# Reshaping a nanobody against a plasmid stabilization protein

The starting design was a nanobody lying across a helical face of a plasmid stabilization protein from Pseudomonadota.

Target sequence: MPARKKRLEWSKTALAELAEGMVFYAERNPDAARRMLQEINKAALSLIAPTLPASGRPGRVPGTRELVLGRRTPYTIIFQAQPDGVTVVVLSVMHHAREYP

Starting nanobody: DVQLVESGGGLVQAGGSLRLSCAASGFTSGTSLDYWGRQAPGKGREWVSGIVSSTGDTAYASSVKGRFTISRDNAKNTLYLQMNNLKPEDTALYYCARFELGSSGPFKEYWGQGTQVTVSS

Predicted complex (target, then binder):
Amino acid sequence: MPARKKRLEWSKTALAELAEGMVFYAERNPDAARRMLQEINKAALSLIAPTLPASGRPGRVPGTRELVLGRRTPYTIIFQAQPDGVTVVVLSVMHHAREYP
Amino acid sequence: DVQLVESGGGLVQAGGSLRLSCAASGFTSGTSLDYWGRQAPGKGREWVSGIVSSTGDTAYASSVKGRFTISRDNAKNTLYLQMNNLKPEDTALYYCARFELGSSGPFKEYWGQGTQVTVSS
């Protein structure tokens, strides 16, 4: 691929959801909260990997895609590639227990 | 250069109070998860309290809830821990840490060197 550097952006909604989840888990199991935060970050970074980036599956909201994390980190990253061809925006970080269309 | 520097530790009698500070420098603007941890002699590290920089949401370990208050001054980029009704079991090296949530790249975790708190009976 040509040398355009991809970048990852987080929406305000995604950051709020992430922060809320980490506060919830920190009081119950701070080591798990720290691990989940790192796993979510790693999964999101995989969306912009220079080779073999993760693509997830088509999202339930048109125009979005979903990257589902493993059972130890019960979150789904909802994201969208931007028209500039280099930016991927994380729109939401959804806990699996939440209702989601 | 990125730094976290704690201050405010010392010797205090049981029932007393101390306020710890953690000055952060070299960080860019953005969301962070800031926290205090402690390590007593001969024991493992224990998470004490955390705060989200953007929302102010806080969390506390059960052993300190009701006695300790975490806060943050965003203008000074400084994290605080107000410790009241101190007990001998609170004796430890207290350190601050920060998860920096970046727009790209992995989360980065930074650590201070710690400030000693000693509570005498």

All structures and outcomes here were computed, so they describe predicted interface quality, untested by experiment. Numbering runs sequentially along each chain, without an antibody scheme.

The binder's Leu33 in CDR1 rested on target Met22 and Leu37, while its CDR2 residues Val52 and Ala59 met Ala19 and Glu27. From the framework, Trp47 covered target Ala26 and Pro30, and Lys65 paired with Glu27. In CDR3, Phe99 lay against target Arg34 and Leu37, Pro106 against Leu45, and Phe107 against Leu18, Leu37 and Asn41, while Glu109 formed a salt bridge with Arg34.

## Trial 1: glycine 105 to phenylalanine

Swapping glycine 105 to phenylalanine left the ranking about level with the start. The glycine had no stable partner, whereas the ring reached target Leu8, Trp10, Asn41, Ala44 and Leu45. Binder Leu33 meanwhile lost target Met22. The extra contact brought no net gain, and the swap was dropped.

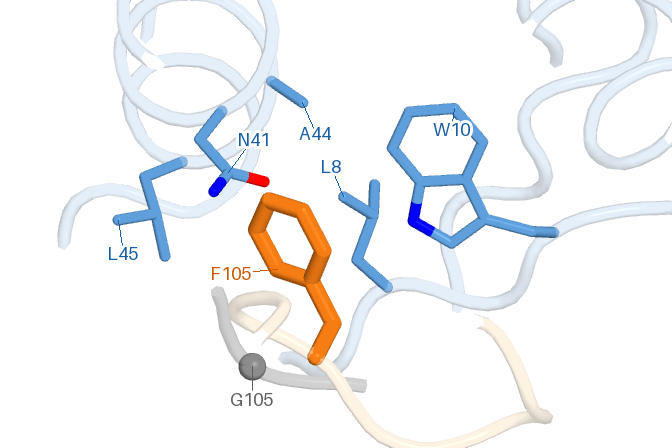
Glycine 105 (gray) to phenylalanine (orange) near target Leu8, Trp10, Asn41, Ala44 and Leu45 (blue), with the old binder overlaid on the new pose. The close-ups each come from a single predicted structure, whose polar contacts are dashed; a bond that most other predictions lack is treated as absent in the text.

## Trial 2: phenylalanine 99 to histidine

Changing phenylalanine 99 to histidine ranked worse than the start. The smaller, more polar ring kept target Leu37 but lost Arg34. New contacts from binder Ala59 and Leu101 to target Val23 and Leu15 apparently did not compensate.

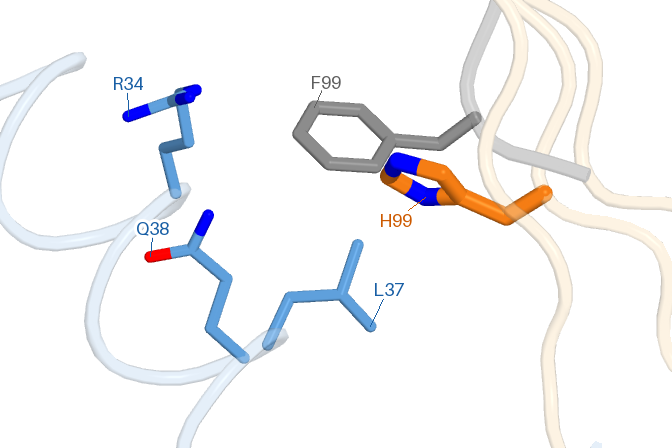
Phenylalanine 99 to histidine beside target Arg34, Leu37 and Gln38.

## Trial 3: phenylalanine 99 to glutamine, glycine 102 to tryptophan

With phenylalanine 99 to glutamine and glycine 102 to tryptophan, the design was predicted to bind more tightly and became the current lead. Like histidine, glutamine kept only target Leu37, and the tryptophan merely grazed Trp10 and Leu15. Binder Pro106 lost target Leu45, Phe107 lost a backbone hydrogen bond to target Asn41, and Asp57 approached the target's like-charged Glu20. These contacts did not explain the gain, and neither swap could be credited alone.

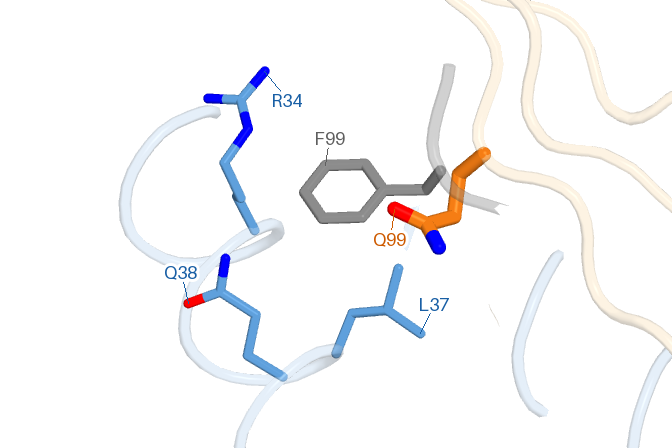
Phenylalanine 99 to glutamine beside target Arg34, Leu37 and Gln38.

## Trial 4: tyrosine 35 to phenylalanine, glutamate 109 to aspartate

Pairing tyrosine 35 to phenylalanine with glutamate 109 to aspartate ranked far worse than the current lead. The tyrosine had brushed target Arg34 and the glutamate had formed a salt bridge with it; afterwards the binder could not be placed reliably. Either the missing hydroxyl or the shorter acid might have contributed.

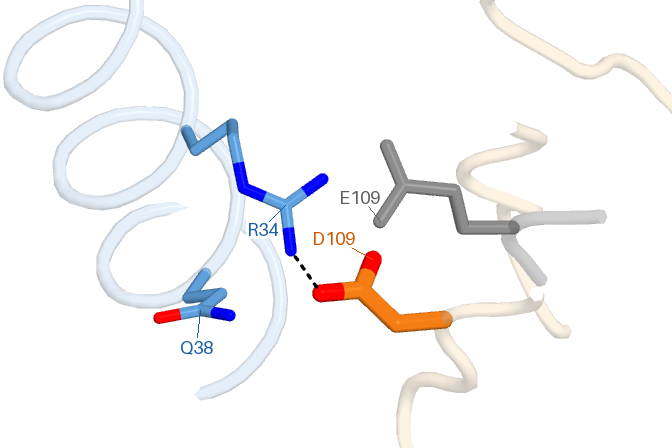
Glutamate 109 to aspartate near target Arg34 and Gln38.

## Trial 5: glutamine 99 to arginine, serine 104 to glutamate

A much weaker binder was expected from glutamine 99 to arginine plus serine 104 to glutamate. The glutamine had rested on target Leu37 and the serine had skimmed Leu8 and Glu9, but the variant had no convincing pose. Repulsion was plausible at either site, with arginine near target Arg34 and glutamate near target Glu9.

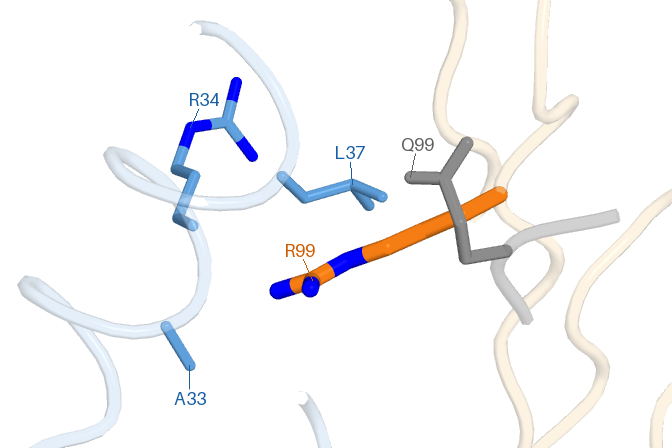
Glutamine 99 to arginine near target Ala33, Arg34 and Leu37.

## Trial 6: proline 106 to glycine

The swap of proline 106 to glycine was predicted to weaken binding. The proline had no lasting contact in the current lead, and glycine only brushed target Trp10 and Asn41, while binder Leu101 came off target Ala19. Glycine frees the backbone, so the proline may have been holding CDR3 in shape.

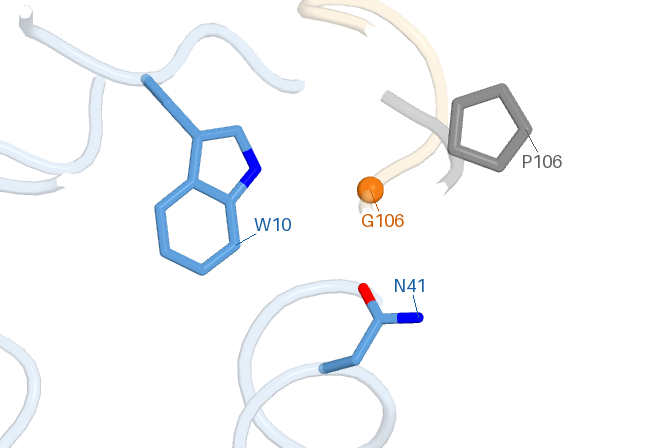
Proline 106 to glycine near target Trp10 and Asn41.

## Trial 7: lysine 108 to proline

Changing lysine 108 to proline ranked better and was carried forward. Neither residue held a steady contact with the target, so the benefit was probably indirect. Proline restricts the backbone and may have steadied the loop beside binder Phe107.

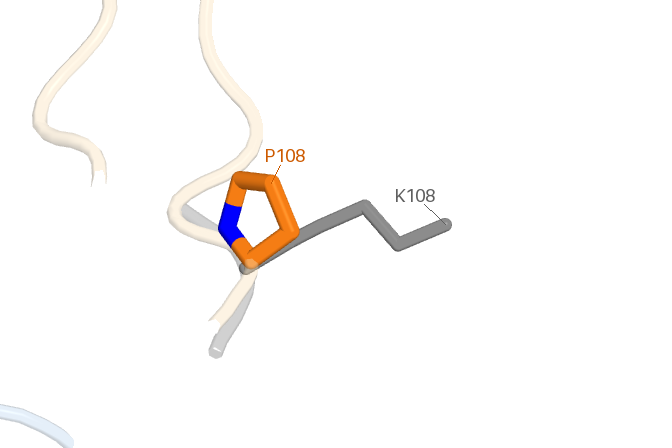
Lysine 108 to proline, with no target residue near enough to draw.

## Trial 8: threonine 31 to valine, phenylalanine 107 to tyrosine

Together, threonine 31 to valine and phenylalanine 107 to tyrosine ranked far worse. Valine kept threonine's contact with target Leu15. The phenylalanine had nestled among target Trp10, Leu15, Leu18, Leu37 and Asn41, but tyrosine lay against Asn41 and Lys42 in a shifted pose. Binder Leu33 also lost target Val23, and Tyr35 lost a hydrogen bond to target Arg34. The contacts pointed toward the tyrosine, though this trial could not separate the swaps.

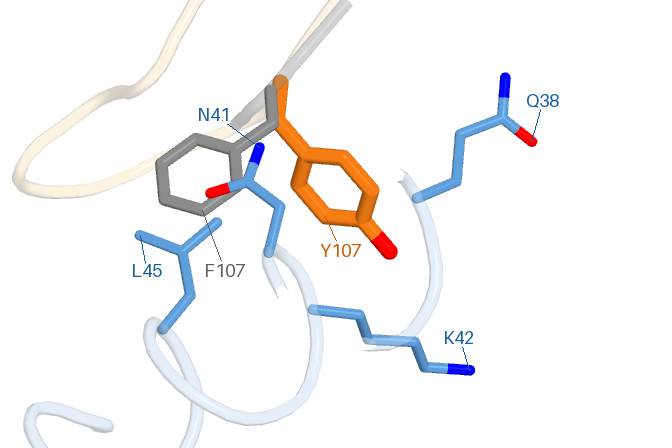
Phenylalanine 107 to tyrosine near target Gln38, Asn41, Lys42 and Leu45, with the old binder overlaid on the new pose.

## Trial 9: leucine 101 to valine

With leucine 101 to valine, the design was predicted to bind far more weakly. Leucine had sat against target Ala19, and no reliable pose remained without it. Valine is shorter and branches next to the backbone, so it may have fallen short of the helix or distorted the loop.

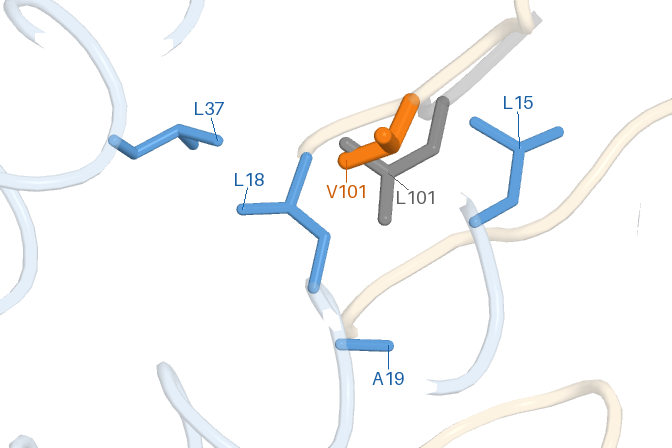
Leucine 101 to valine near target Leu15, Leu18, Ala19 and Leu37, with the variant overlaid on the earlier pose.

## Trial 10: threonine 31 to leucine, phenylalanine 107 to aspartate

Combining threonine 31 to leucine with phenylalanine 107 to aspartate ranked far worse. Both original residues had touched target Leu15, and the variant could not be placed with confidence. Trading a ring for a charge in a largely hydrophobic pocket was the likelier cause, although the leucine might have contributed.

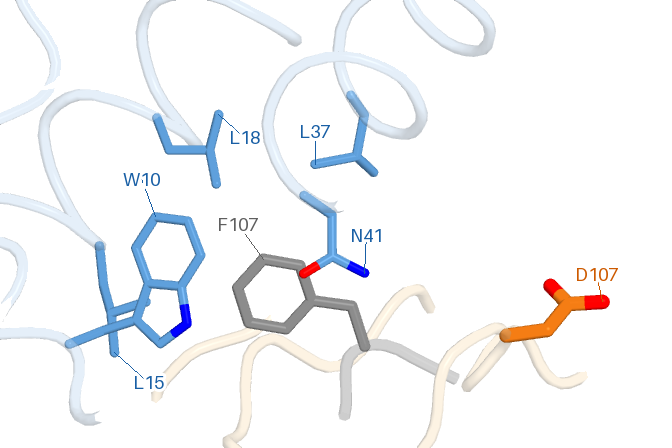
Phenylalanine 107 to aspartate among target Trp10, Leu15, Leu18, Leu37 and Asn41, with the variant overlaid on the earlier pose.

## Trial 11: aspartate 57 to serine

The design with aspartate 57 to serine was expected to be a stronger binder and became the current lead. Aspartate had held a negative charge close to target Glu20, whereas serine formed a hydrogen bond with it. This CDR2 swap probably helped by turning a repulsion into an attraction.

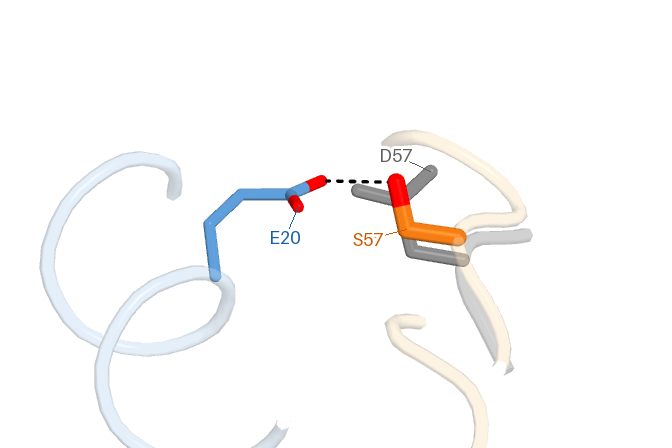
Aspartate 57 to serine beside target Glu20.

## Trial 12: leucine 101 to tyrosine, serine 104 to threonine

Predicted binding hardly moved with leucine 101 to tyrosine and serine 104 to threonine, and neither was kept. Tyrosine retained target Ala19 and added Leu15, Leu18 and Leu37. Threonine gave up serine's hydrogen bond to target Glu9 and only grazed Leu8, while binder Trp47 replaced Ala59 against target Val23. A gain and a loss may have cancelled, or both swaps may have been neutral.

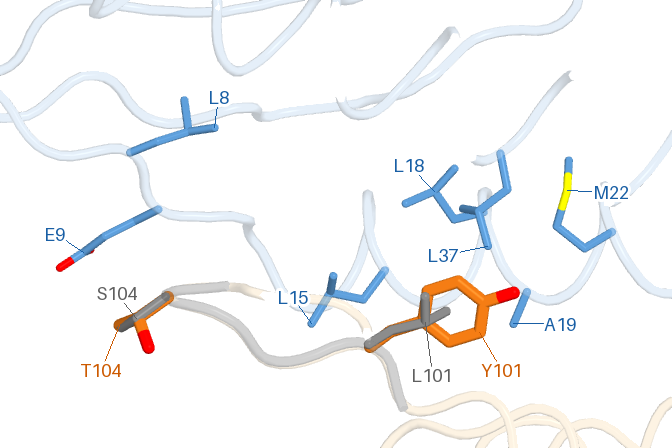
Leucine 101 to tyrosine and serine 104 to threonine near target Leu8, Glu9, Leu15, Leu18, Ala19 and Leu37.

## Trial 13: threonine 31 to valine

On its own, threonine 31 to valine ranked about the same and was set aside. These similarly shaped side chains both leaned on target Leu15, suggesting that the hydroxyl mattered little there.

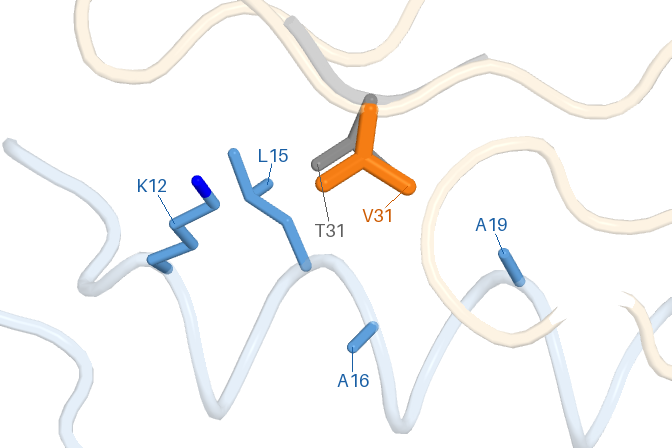
Threonine 31 to valine near target Lys12, Leu15, Ala16 and Ala19.

## Trial 14: phenylalanine 107 to tyrosine

Taken alone, phenylalanine 107 to tyrosine was predicted to weaken binding greatly. Tyrosine kept no stable contact with the pocket that phenylalanine had filled, perhaps because its hydroxyl found neither room nor a partner among the target's leucines. With valine 31 neutral by itself, this swap was the likely cause of the result in trial 8.

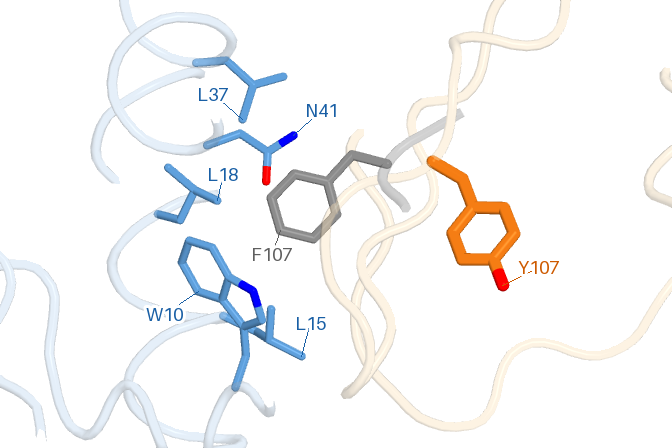
Phenylalanine 107 to tyrosine with target Trp10, Leu15, Leu18, Leu37 and Asn41.

## Trial 15: phenylalanine 107 to threonine

Swapping phenylalanine 107 to threonine ranked far worse. The small polar side chain lost the pocket, and the pose moved. Binder Leu33 slid from target Met22 and Val23 to Leu37, and Trp47 left target Glu27. New contacts, including a backbone hydrogen bond from binder Glu100 to target Asn41, apparently could not replace the ring.

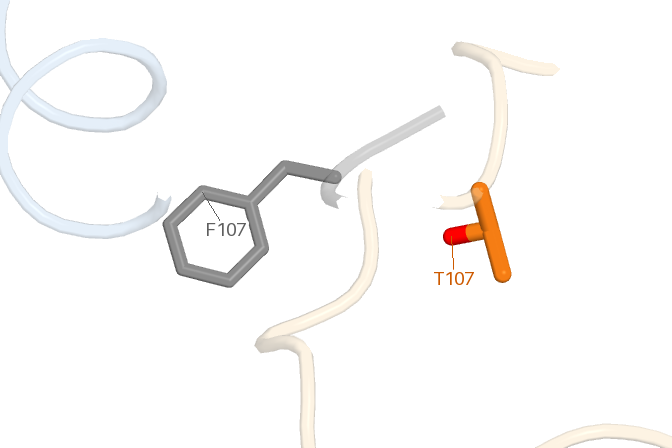
Phenylalanine 107 to threonine, with the old binder overlaid on the new pose and no target residue near enough to draw.

## Trial 16: serine 103 to threonine

The ranking held steady with serine 103 to threonine, so the current lead stayed. Both residues made a backbone-to-backbone hydrogen bond with target Trp10, a kind of bond that does not involve the side chain. Threonine also touched target Leu15, without evident benefit.

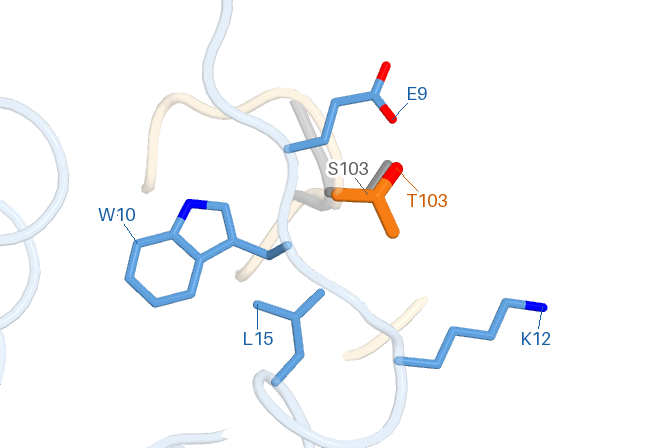
Serine 103 to threonine near target Glu9, Trp10, Lys12 and Leu15.

## Trial 17: glutamine 99 to phenylalanine, phenylalanine 107 to aspartate

Glutamine 99 to phenylalanine with phenylalanine 107 to aspartate was expected to give a far weaker binder. In a shifted pose, the restored ring at 99 met target Leu37, Gln38 and Asn41, while the aspartate lay outside the pocket, grazing Gln38. An aromatic residue at 99 seemed unable to stand in for the one at 107.

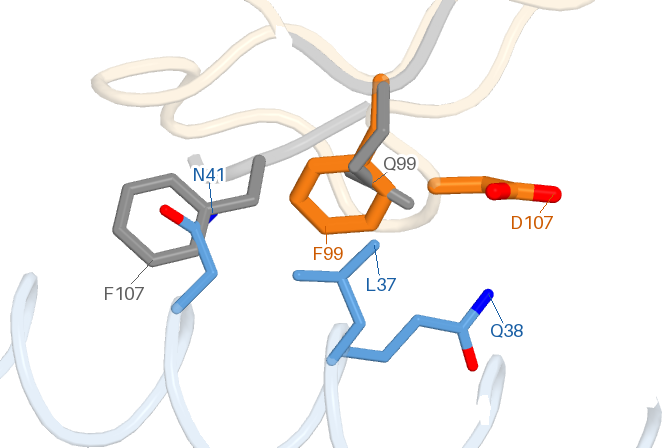
Glutamine 99 to phenylalanine and phenylalanine 107 to aspartate near target Leu37, Gln38 and Asn41, with the old binder overlaid on the new pose.

## Trial 18: glutamate 109 to arginine

Changing glutamate 109 to arginine made little difference to the ranking and was not adopted. The salt bridge with target Arg34 gave way to two arginines lying together, and binder Tyr35 lost its hydrogen bond to Arg34. Either those polar links contributed little, or the new packing offset their loss.

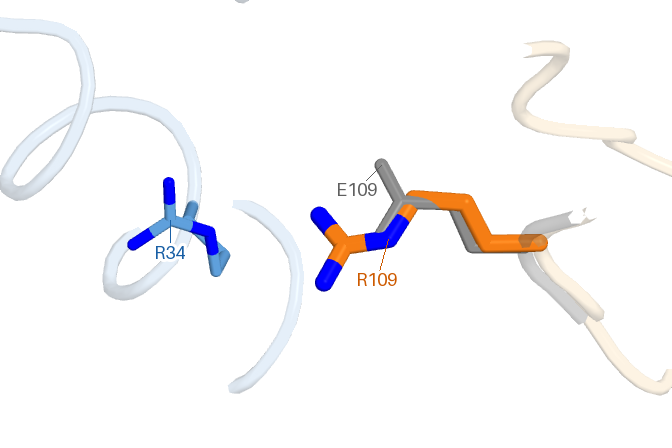
Glutamate 109 to arginine beside target Arg34.

## The best design and what the target favored

The best design came from trial 11 and ranked far better than the start, with a confidently predicted interface. It carried phenylalanine 99 to glutamine, glycine 102 to tryptophan, lysine 108 to proline and aspartate 57 to serine.

Final nanobody: DVQLVESGGGLVQAGGSLRLSCAASGFTSGTSLDYWGRQAPGKGREWVSGIVSSTGSTAYASSVKGRFTISRDNAKNTLYLQMNNLKPEDTALYYCARQELWSSGPFPEYWGQGTQVTVSS

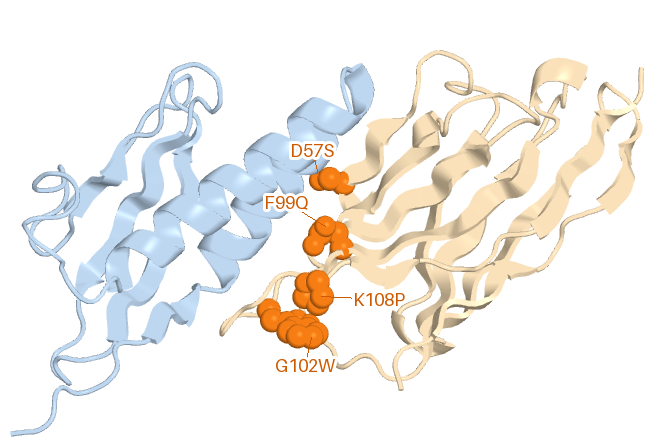
The final complex, with the target pale blue, the binder pale orange and the side chains changed from the start as orange spheres.

Above all, the predictions favored phenylalanine at binder position 107, set among target Trp10, Leu15, Leu18, Leu37 and Asn41. Position 101 appeared to need a large side chain reaching target Ala19, with leucine serving and tyrosine tolerated in a paired swap. Prolines were preferred at 106 and 108, probably for loop shape, as was a neutral hydrogen-bond donor at 57 facing target Glu20. Binder Gln99 and Trp102 were supported only as a pair.

Around this core, binder Leu33, Trp47, Val52 and Ala59 covered the target helix from Ala19 to Pro30, while Thr55 bonded to target Glu20, and Tyr60 and Lys65 to target Glu27. None of these was varied. Binder positions 31, 103, 105 and 109 each tolerated a single swap without gain, even where it added contact.

The predictions argued against a hydroxyl, a charge or a small residue at 107, and against valine at 101, glycine at 106, histidine at 99 and an acid beside target Glu20. They also disfavored two binder combinations: Phe35 with Asp109, and Arg99 with Glu104.